The binder, an antibody Fv, covers a surface of a bacterial DUF1937 domain-containing protein formed mainly by two helical stretches and the end of the chain. This surface mixes exposed hydrophobic side chains with lysines and glutamates.

Target: MEKGLYYLAMPYQGTEEEKKYRTELSLKAVTEFLRQGIHVFAPLNYVNKIAEELALPSLEKRRGIVLPYLLDFLRVSKGMVVISMDGWENSWGVQQELKFCHEMQIPIYNMKPEQIYDDLAKILSAPLDQKQLNELLE

Starting design: VH: QVQLQQSGAELMKPGASVKISCKATGYTFTKYKIAWVKQRPGHGLEWIGEIDPKKGKTNYNEKFKGKATFTADTSSNTAYMQLSSLTSEDSAVYYCAREPFGTRDFEYWGQGTTLTVSS VL: DIQMTQTTSSLSASLGDRVTISCRASQDIYNLLNWYQQKPDGTVKLLIYYAYILRSGVPSRFSGSGSGTDYSLTISNLEQEDIATYFCQQFSDSTVTFGGGTKLEIK

Computed backbone of the complex, before any changes:
Amino acid sequence: MEKGLYYLAMPYQGTEEEKKYRTELSLKAVTEFLRQGIHVFAPLNYVNKIAEELALPSLEKRRGIVLPYLLDFLRVSKGMVVISMDGWENSWGVQQELKFCHEMQIPIYNMKPEQIYDDLAKILSAPLDQKQLNELLE
Amino acid sequence: QVQLQQSGAELMKPGASVKISCKATGYTFTKYKIAWVKQRPGHGLEWIGEIDPKKGKTNYNEKFKGKATFTADTSSNTAYMQLSSLTSEDSAVYYCAREPFGTRDFEYWGQGTTLTVSS
Amino acid sequence: DIQMTQTTSSLSASLGDRVTISCRASQDIYNLLNWYQQKPDGTVKLLIYYAYILRSGVPSRFSGSGSGTDYSLTISNLEQEDIATYFCQQFSDSTVTFGGGTKLEIK
């Protein structure tokens, strides 16, 4: 595992209950990374209140303002951890982050929700290979 | 690796119809939309519209409703645009481009098809 | 429809120059703007998406800036291969529109 800042990606859009669950899951993951001495930036726990304050009229316009900002955090990250819950491969936000990591050669690590309390340094020792990444970006 | 190969140049008479093809290779055809763009000298680029090749759903620029018709054949990974009732104003280069769902950044373009309409 | 205006239709510059190409939208487009390069042979390439994000393989001398209604593409240290026409394109509403293009020539 390379030390430094990591970026936590996961699907967000869905019902209000799904959004609440995913925000709570993200917070639990960030907290557990921190307990294990691993520093992670999580957009879900940072940007949602900023997006509310911006009061943008649509999801698409929010994406226009927020995506470049989030990718600036990703650009300075040593790797991206994606939490792979059902449908994560088709999430618009995750797809943009995967594409950016591919273009910038940022390592990508896959973690299932139930692995949050596992040895996280071990998860960060096994990045996605090129075949796995190509399949996701199709 | 991603390629969009368009059909060749067409010379047509006014009032005729023409069908331009766009064959996709190097990716899963049904995971992306196909957009169509017109380019005339002095008029820049005009978006004609788009098609979702899996569902066949189309979205046309209002200017081109009734002029352009999009279809897609998922068995041959080919999108088509038919232009009807041709006039000299339809003389242009026509491009297809691959379009992601949820955004409209056209990363990959076909080589263009020149259409000339003359009496 | 959202009108995209590139006021400068043609621009001449010298090798090594810094060139800025402007694009104005008729209303706020919230960074939902892309920049394209069209070479003289007709080949079109996406350079920048979401106003700022450089596509992989595009030289770092290209950059995007702006917000709201006013956006710019900057080419630093102009090179021979940069001879092309540059288009902005918005996707903030259901109808995509392009700017009229700026043709860049080297003196």
């Amino acid at each position: 595992m390379e030390k430094g800042l990591y970026y936590l990606a996961m699907p967000y859009q869905g019902t209000e209950e799904e959004k609440k669950y995913r925000t709570e899951l993200s917070l639990k993951a960030v907290t557990e990374f921190l307990r294990q001495g691993i520093h992670v930036f999580a957009p879900l726990n940072y940007v949602n209140k900023i997006a509310e304050e911006l009061a943008l009229p649509s999801l698409e316009k929010r994406r226009g303002i927020v995506l470049p900002y989030l990718l600036d955090f990703l650009r300075v990250s040593k790797g991206m951890v994606v939490i792979s819950m059902d449908g994560w491969e088709n999430s618009w936000g995750v797809q943009q982050e995967l594409k950016f990591c591919h273009e910038m050669q940022i390592p990508i690590y896959n973690m299932k929700p139930e692995q949050i309390y596992d040895d996280l340094a071990k998860i960060l020792s096994a990045p996605l290979d090129q075949k796995q990444l190509n399949e996701l970006l199709e | 690796q991603v390629q969009l190969q368009q059909s060749g140049a067409e010379l047509m008479k006014p009032g005729a119809s023409v069908k331009i093809s766009c064959k996709a290779t190097g990716y899963t055809f049904t995971k992306y939309k196909i957009a169509w763009v017109k380019q005339r000298p002095g008029h820049g680029l005009e978006w004609i519209g788009e098609i979702d090749p899996k569902k066949g759903k189309t979205n046309y620029n209002e200017k081109f409703k009734g002029k352009a018709t999009f279809t897609a054949d998922t068995s041959s990974n080919t999108a088509y645009m038919q232009l009807s009732s041709l006039t000299s104003e339809d003389s242009a280069v026509y491009y297809c481009a691959r379009e992601p769902f949820g955004t409209r950044d056209f990363e990959y373009w076909g080589q263009g098809t020149t259409l000339t309409v003359s009496s | 429809d959202i009108q995209m205006t590139q006021t400068t239709s043609s621009l001449s510059a010298s090798l090594g120059d810094r060139v800025t190409i402007s694009c104005r939208a008729s209303q706020d487009i919230y960074n939902l703007l892309n920049w394209y390069q069209q070479k003289p042979d007709g080949t079109v390439k996406l350079l920048i998406y979401y106003a700022y994000i450089l596509r992989s393989g595009v030289p770092s001398r290209f950059s995007g800036s702006g917000s709201g209604t006013d956006y710019s593409l900057t080419i630093s240290n102009l090179e021979q291969e940069d001879i092309a026409t540059y288009f902005c394109q918005q996707f903030s509403d259901s109808t995509v529109t392009f700017g009229g293009g700026t043709k860049l020539e080297i003196k």

Every structure and outcome here is a model's prediction, untested by experiment. Numbering is sequential along each chain, and binder residues are marked VH or VL. Each mutant is made from and compared with the current lead, initially the starting design.

## Mutant 1: VL Tyr50His

Does VL Tyr50His strengthen, weaken or preserve binding? It weakens it greatly, by the model's estimate.

In CDR-L2, the tyrosine rests against target Gly64, Leu67 and Trp92, bridging both helices. The smaller, more polar histidine probably covers this greasy patch poorly, but the mutant cannot be placed reliably enough to tell.

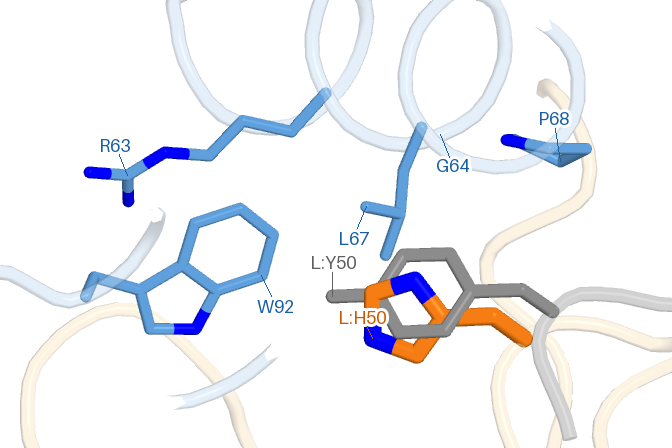
VL Tyr50His near target Gly64, Leu67 and Trp92, with the old side chain gray, the new one orange and target residues blue. Here and below, any dashes link polar atoms that lie close in one sampled model; the text counts only contacts that most of the models share.

## Mutant 2: VH Thr28Asn

Could VH Thr28Asn give a tighter hold? No, the predicted hold stays similar.

The CDR-H1 threonine hydrogen-bonds to target Glu138, which asparagine only grazes. The salt bridge from VH Asp105 to target Lys99 also disappears. Neither link seems essential, and the lead stands.

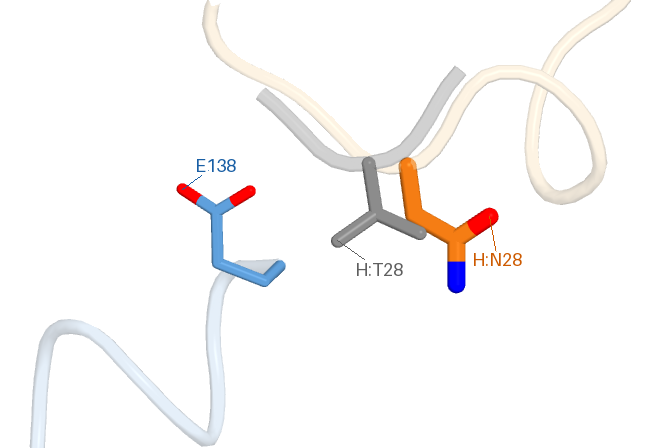
VH Thr28Asn beside target Glu138.

## Mutant 3: VH Gly102Ser

Imagine the current lead with only VH Gly102Ser changed. How would its affinity compare? Computed affinity is roughly unchanged.

This CDR-H3 glycine just brushes target Trp92, whereas serine lies against it and forms a hydrogen bond. The contacts do not explain why this brings no gain, and the edit is dropped.

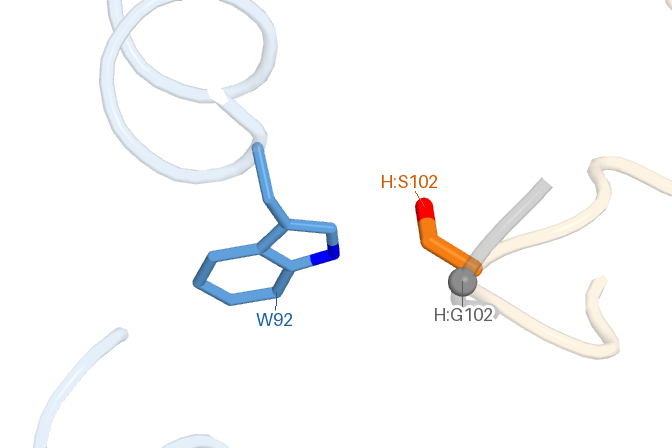
VH Gly102Ser beside target Trp92.

## Mutant 4: VL Tyr49Leu

What is the best estimate for binding with VL Tyr49Leu? It is predicted to weaken sharply.

The framework tyrosine hydrogen-bonds to target Glu103; leucine, shorter and without a hydroxyl, makes no lasting contact. VH Asp105 and VH Glu107 both lose their salt bridges to target Lys99, and a new one between VL Arg55 and target Glu103 does not compensate. The ring may help seat the binder against this helix.

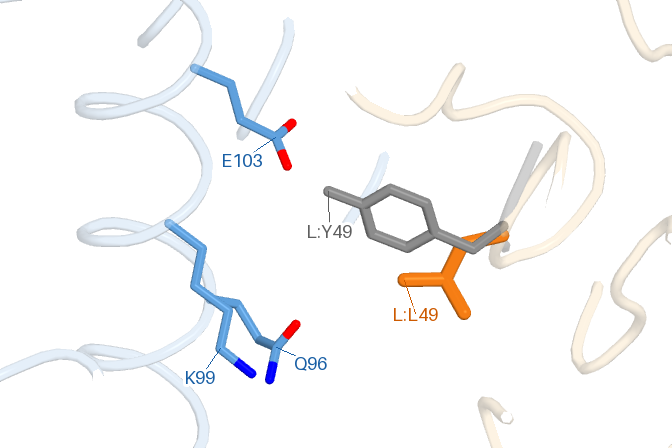
VL Tyr49Leu with target Gln96, Lys99 and Glu103.

## Mutant 5: VH Thr28Lys + VL Ser92Trp

Could VH Thr28Lys + VL Ser92Trp tighten the hold? No, the modelled hold is far looser.

Originally, VH Thr28 hydrogen-bonds to target Glu138, and the backbone of VL Ser92, in CDR-L3, to target Lys61. The mutant yields no trustworthy arrangement. Bulky tryptophan might crowd the interface, but either edit could be responsible.

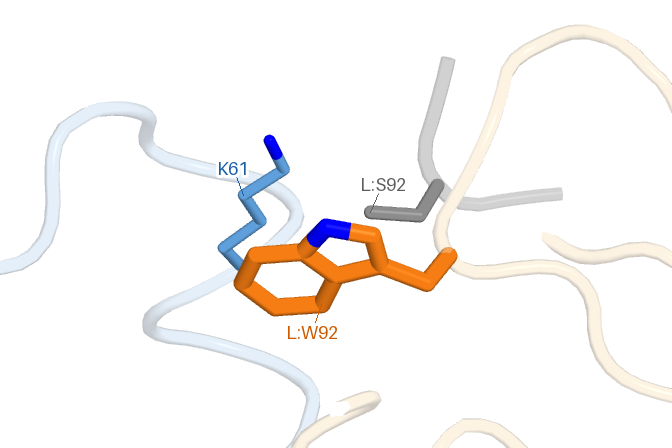
VL Ser92Trp beside target Lys61.

## Mutant 6: VH Phe101Leu + VL Tyr52Ser

Suppose the lead differs only by VH Phe101Leu + VL Tyr52Ser. What becomes of its affinity? It is expected to be comparable.

In CDR-H3, leucine gives up phenylalanine's faint contact with target Trp92. In CDR-L2, serine scarcely reaches target Pro68, which the tyrosine covers. Neither ring appears indispensable in this design, and the lead is unchanged.

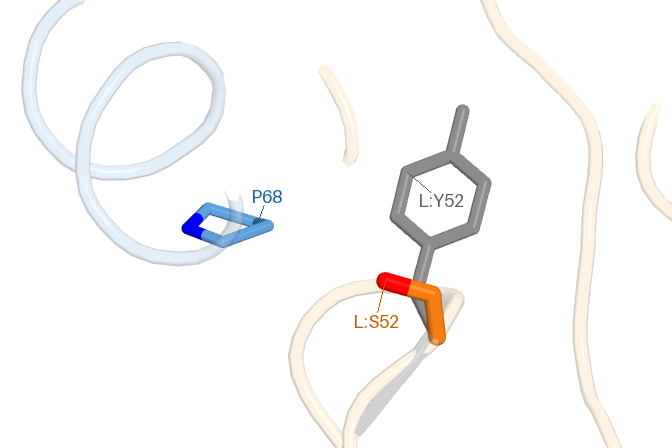
VL Tyr52Ser beside target Pro68.

## Mutant 7: VL Asp93Glu

Is VL Asp93Glu likely to strengthen, weaken or preserve binding? It preserves it, by this estimate.

Neither acid engages the target steadily from this CDR-L3 position. Both salt bridges to target Lys99 vanish, suggesting that their loss alone does not explain the result for VL Tyr49Leu. The edit is not kept.

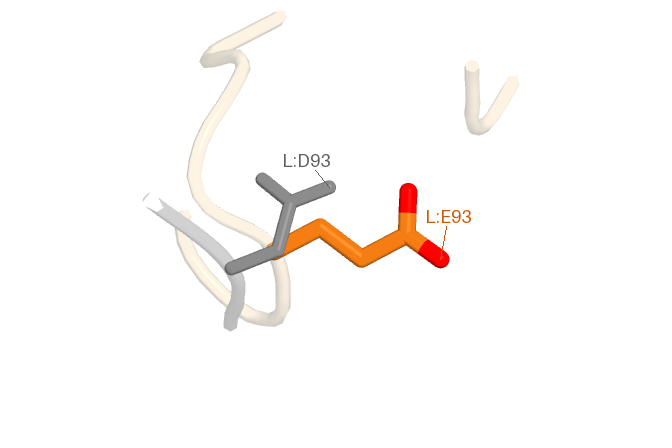
VL Asp93Glu, with no target residue close enough to be drawn.

## Mutant 8: VH Asp105Gly

Might VH Asp105Gly make the binder grip harder? No, the predicted grip is much the same.

Glycine removes the salt bridge from this CDR-H3 position to target Lys99. Surface ion pairs often contribute little because water solvates the separate charges well, and VH Glu107 remains as a partner. The lead stays.

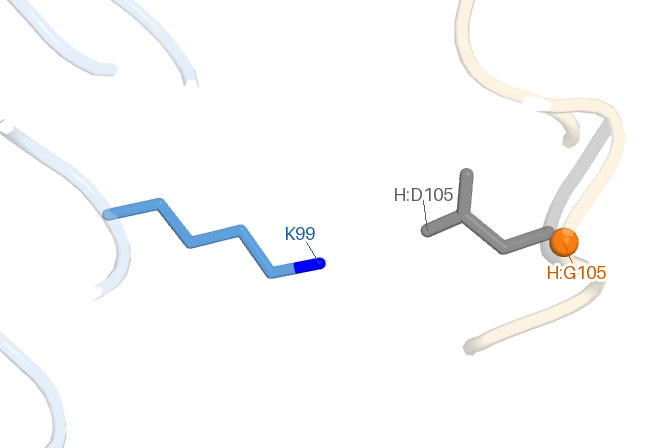
VH Asp105Gly beside target Lys99.

## Mutant 9: VH Lys33Asn + VH Thr103Asp

Picture the lead with VH Lys33Asn + VH Thr103Asp. How does its affinity compare? Predicted affinity is higher, and this becomes the current lead.

In CDR-H3, the threonine only skims target Trp92. Aspartate nestles against it and hydrogen-bonds to both it and target Gln96, whose side-chain NH groups suit a carboxylate. Elsewhere, VL Ser56 gains a hydrogen bond to the backbone of target Glu103, while VL Ser92 loses its bond to target Lys61.

VH position 33, in CDR-H1, has no stable target contact with either residue. Aspartate offers the more visible explanation, but the two edits share the credit.

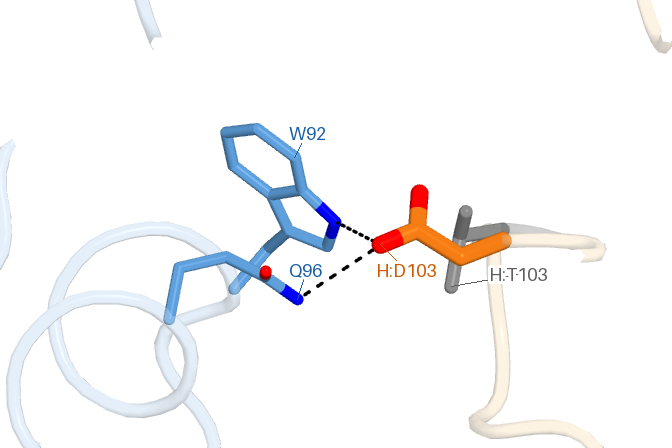
VH Thr103Asp with target Trp92 and Gln96.

## Mutant 10: VH Asp105Val

Would you expect VH Asp105Val to strengthen, weaken or preserve binding? It strengthens it, by the model's estimate, and is carried forward.

The salt bridge to target Lys99 goes, and valine forms no lasting replacement, so contacts do not explain the gain. Glycine here was neutral in the earlier lead. Branched valine may steady the loop, or shedding a charge may matter more now that VH Asp103 is nearby.

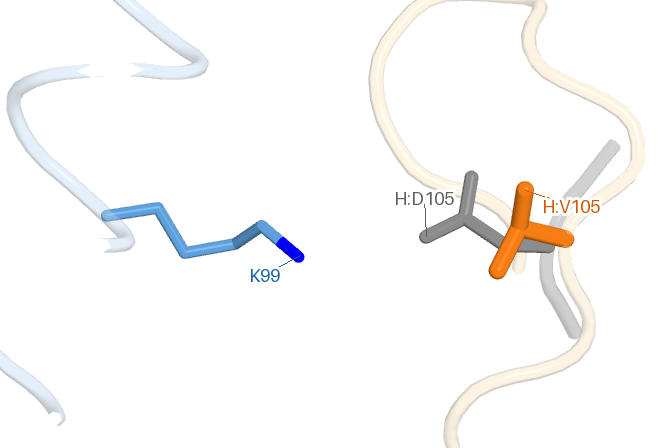
VH Asp105Val beside target Lys99.

## Mutant 11: VH Pro100Ser

Could VH Pro100Ser give a tighter hold? Yes, the modelled hold is tighter, making this the current lead.

The CDR-H3 proline has no steady target contact, and serine only brushes target Lys99. Around it, the VH Phe101 backbone gains a hydrogen bond to target Gln96, VH Lys31 gains one to target Gln95, and VL Leu32 settles against target Lys61. Hydrogen bonds are lost from VH Asp103 to target Gln96, VL Ser56 to target Glu103 and VL Asp93 to target Glu60.

Proline restricts backbone angles, so replacing it plausibly lets the loop fit the helix better.

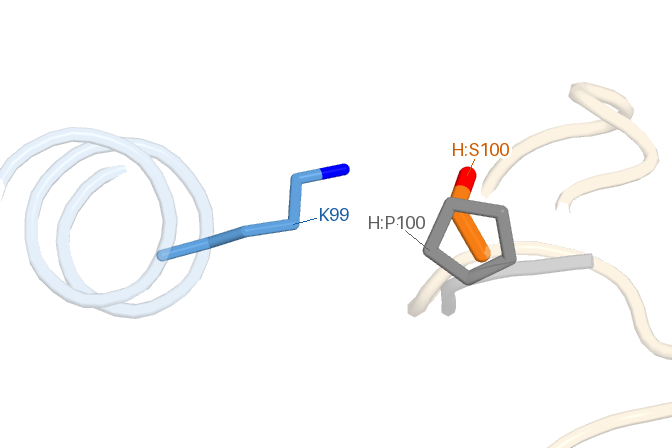
VH Pro100Ser beside target Lys99.

## Mutant 12: VL Tyr52Arg + VL Ser92Ala

Imagine adding VL Tyr52Arg + VL Ser92Ala to the lead. Where does its affinity fall? Far lower, according to the prediction.

Arginine still lies against target Pro68, but alanine lacks the backbone hydrogen bond that serine makes to target Lys61 in this lead. VH Phe101 shifts from target Asn90 and Trp92 to Gln96 and Lys99, and VH Lys31 loses target Gln95. The whole binder may be reseated, though this pair cannot show which edit is responsible.

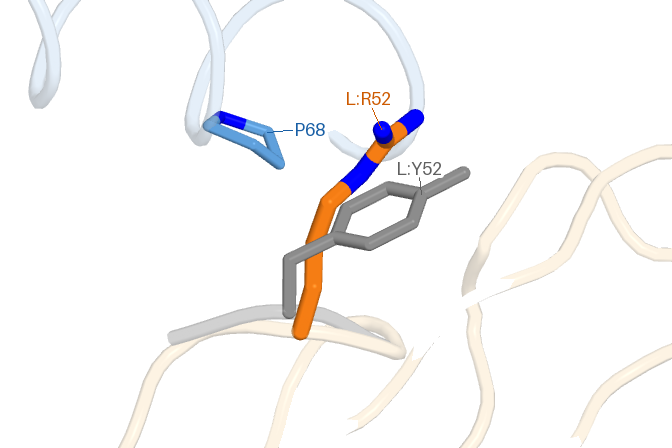
VL Tyr52Arg beside target Pro68.

## Mutant 13: VH Tyr32Phe + VL Ser94Gly

Is binding strengthened, weakened or preserved by VH Tyr32Phe + VL Ser94Gly? Preserved, by this estimate.

In CDR-H1, phenylalanine loses the tyrosine's hydrogen bond to the backbone of target Leu137 and leans on target Glu138 instead. In CDR-L3, glycine grazes target Glu60, where serine has no regular contact. These peripheral changes seem to matter little, and neither is kept.

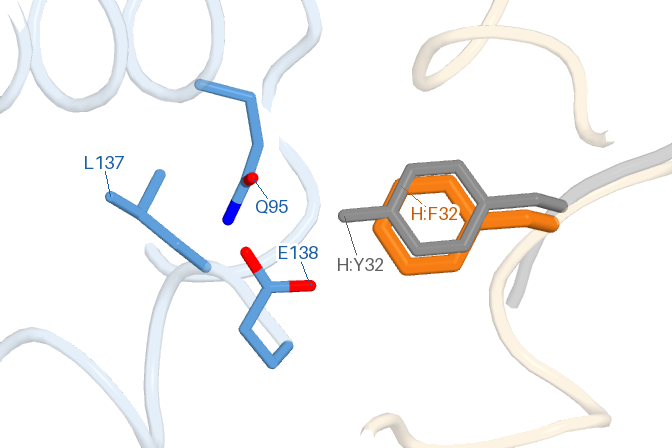
VH Tyr32Phe with target Gln95, Leu137 and Glu138.

## Mutant 14: VH Lys57Thr + VL Ser94Gly

Could VH Lys57Thr + VL Ser94Gly improve the grip? No, the computed grip stays similar.

Neither lysine nor threonine at this CDR-H2 position engages the target, and the VL glycine again just skims target Glu60. With so little changed at the interface, the lead stands.

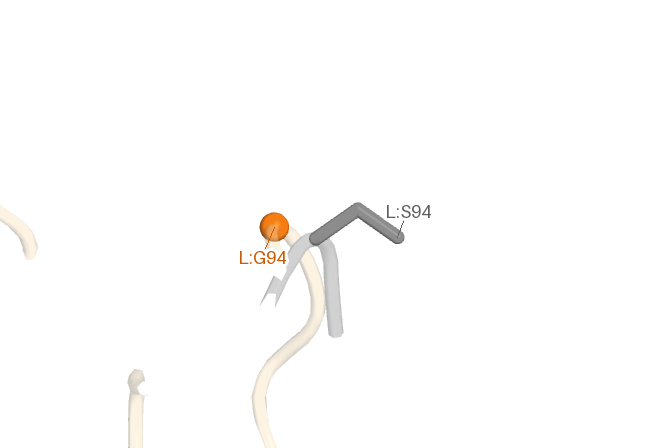
VL Ser94Gly, with no target residue close enough to be drawn.

## Mutant 15: VL Tyr52Arg

Take the lead with VL Tyr52Arg alone. How would its affinity compare? Predicted affinity is much lower.

Arginine fails to maintain the tyrosine's contact with target Pro68. This edit could account for the decline in mutant 12 without VL Ser92Ala. Since serine was tolerated in mutant 6, and arginine fared badly even when touching the proline, lost packing is an incomplete explanation. A long, positively charged side chain probably suits this hydrophobic patch poorly.

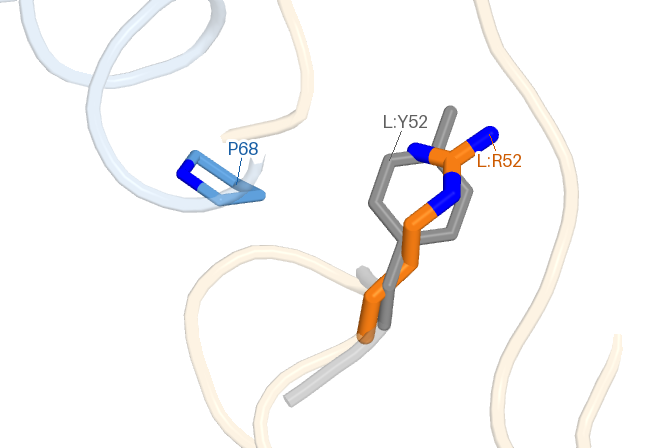
VL Tyr52Arg next to target Pro68.

## Mutant 16: VH Phe101Leu + VH Asp103Thr

What is your estimate for binding with VH Phe101Leu + VH Asp103Thr? It weakens, in the model.

Phenylalanine now lies against target Asn90, Trp92 and Gln95. Leucine loses the packing on Trp92 and a backbone hydrogen bond to target Gln96. Threonine hydrogen-bonds to target Glu60 in place of Trp92, and VH Lys31 loses target Gln95.

Both edits loosen contact with the tryptophan, so blame cannot be divided. The leucine may cost more than in mutant 6, when the phenylalanine was hardly engaged.

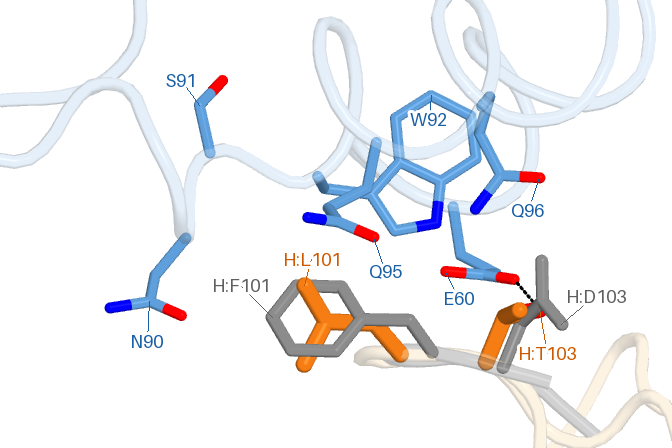
VH Phe101Leu + VH Asp103Thr with target Glu60, Asn90, Trp92, Gln95 and Gln96.

## Mutant 17: VH Tyr32Phe

Could VH Tyr32Phe by itself tighten the hold? No, the expected hold is about the same.

Without the hydroxyl, the hydrogen bond to target Leu137 dwindles to a light touch, and VH Phe101 loses its backbone bond to target Gln96. As in mutant 13, the hydroxyl appears dispensable. The lead remains.

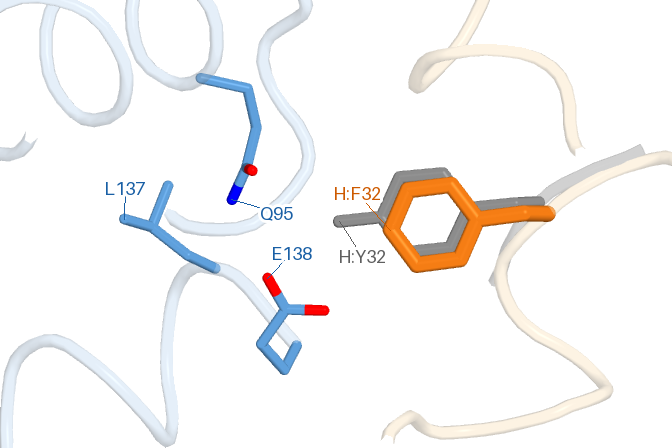
VH Tyr32Phe near target Gln95, Leu137 and Glu138.

## What the predictions favor

The best design is mutant 11, carrying VH Lys33Asn + VH Pro100Ser + VH Thr103Asp + VH Asp105Val. Its interface is modelled confidently, and it is predicted to bind far better than the starting design.

Final design: VH: QVQLQQSGAELMKPGASVKISCKATGYTFTKYNIAWVKQRPGHGLEWIGEIDPKKGKTNYNEKFKGKATFTADTSSNTAYMQLSSLTSEDSAVYYCARESFGDRVFEYWGQGTTLTVSS VL: DIQMTQTTSSLSASLGDRVTISCRASQDIYNLLNWYQQKPDGTVKLLIYYAYILRSGVPSRFSGSGSGTDYSLTISNLEQEDIATYFCQQFSDSTVTFGGGTKLEIK

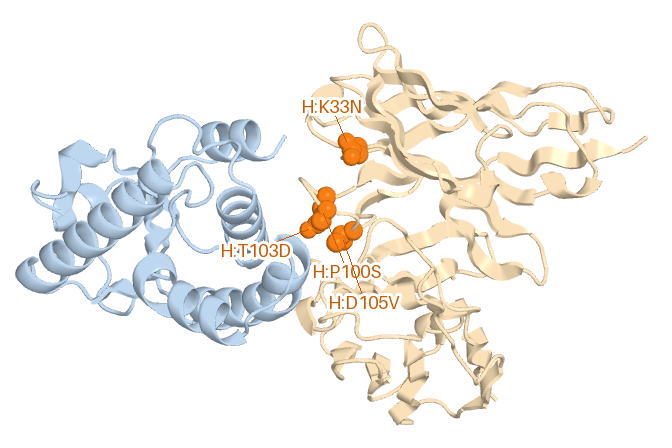
The whole final complex, with the target pale blue, the binder pale orange and side chains that differ from the start as orange spheres.

On the target helix from Glu60 to Leu71, the predictions favor aromatic and hydrophobic cover. VL Tyr50 sits over Arg63, Gly64 and Leu67, with VL Tyr52 on Pro68. VL Tyr30, Leu32 and Ile53 add packing, though they are never varied. VL Tyr49, which finally rests on target Lys99, also appears important.

Around target Trp92, the predictions favor a CDR-H3 with serine at VH 100, valine at VH 105, an aromatic ring at VH 101 and a hydrogen-bond acceptor such as aspartate at VH 103, although the last two are supported only by paired edits. Salt bridges to target Lys99 and the hydrogen bonds from VH Thr28 and Tyr32 to the target's tail seem optional.

The edits to avoid, by these predictions, are histidine at VL 50, leucine at VL 49, arginine at VL 52, and the pairs VH Thr28Lys + VL Ser92Trp and VH Phe101Leu + VH Asp103Thr.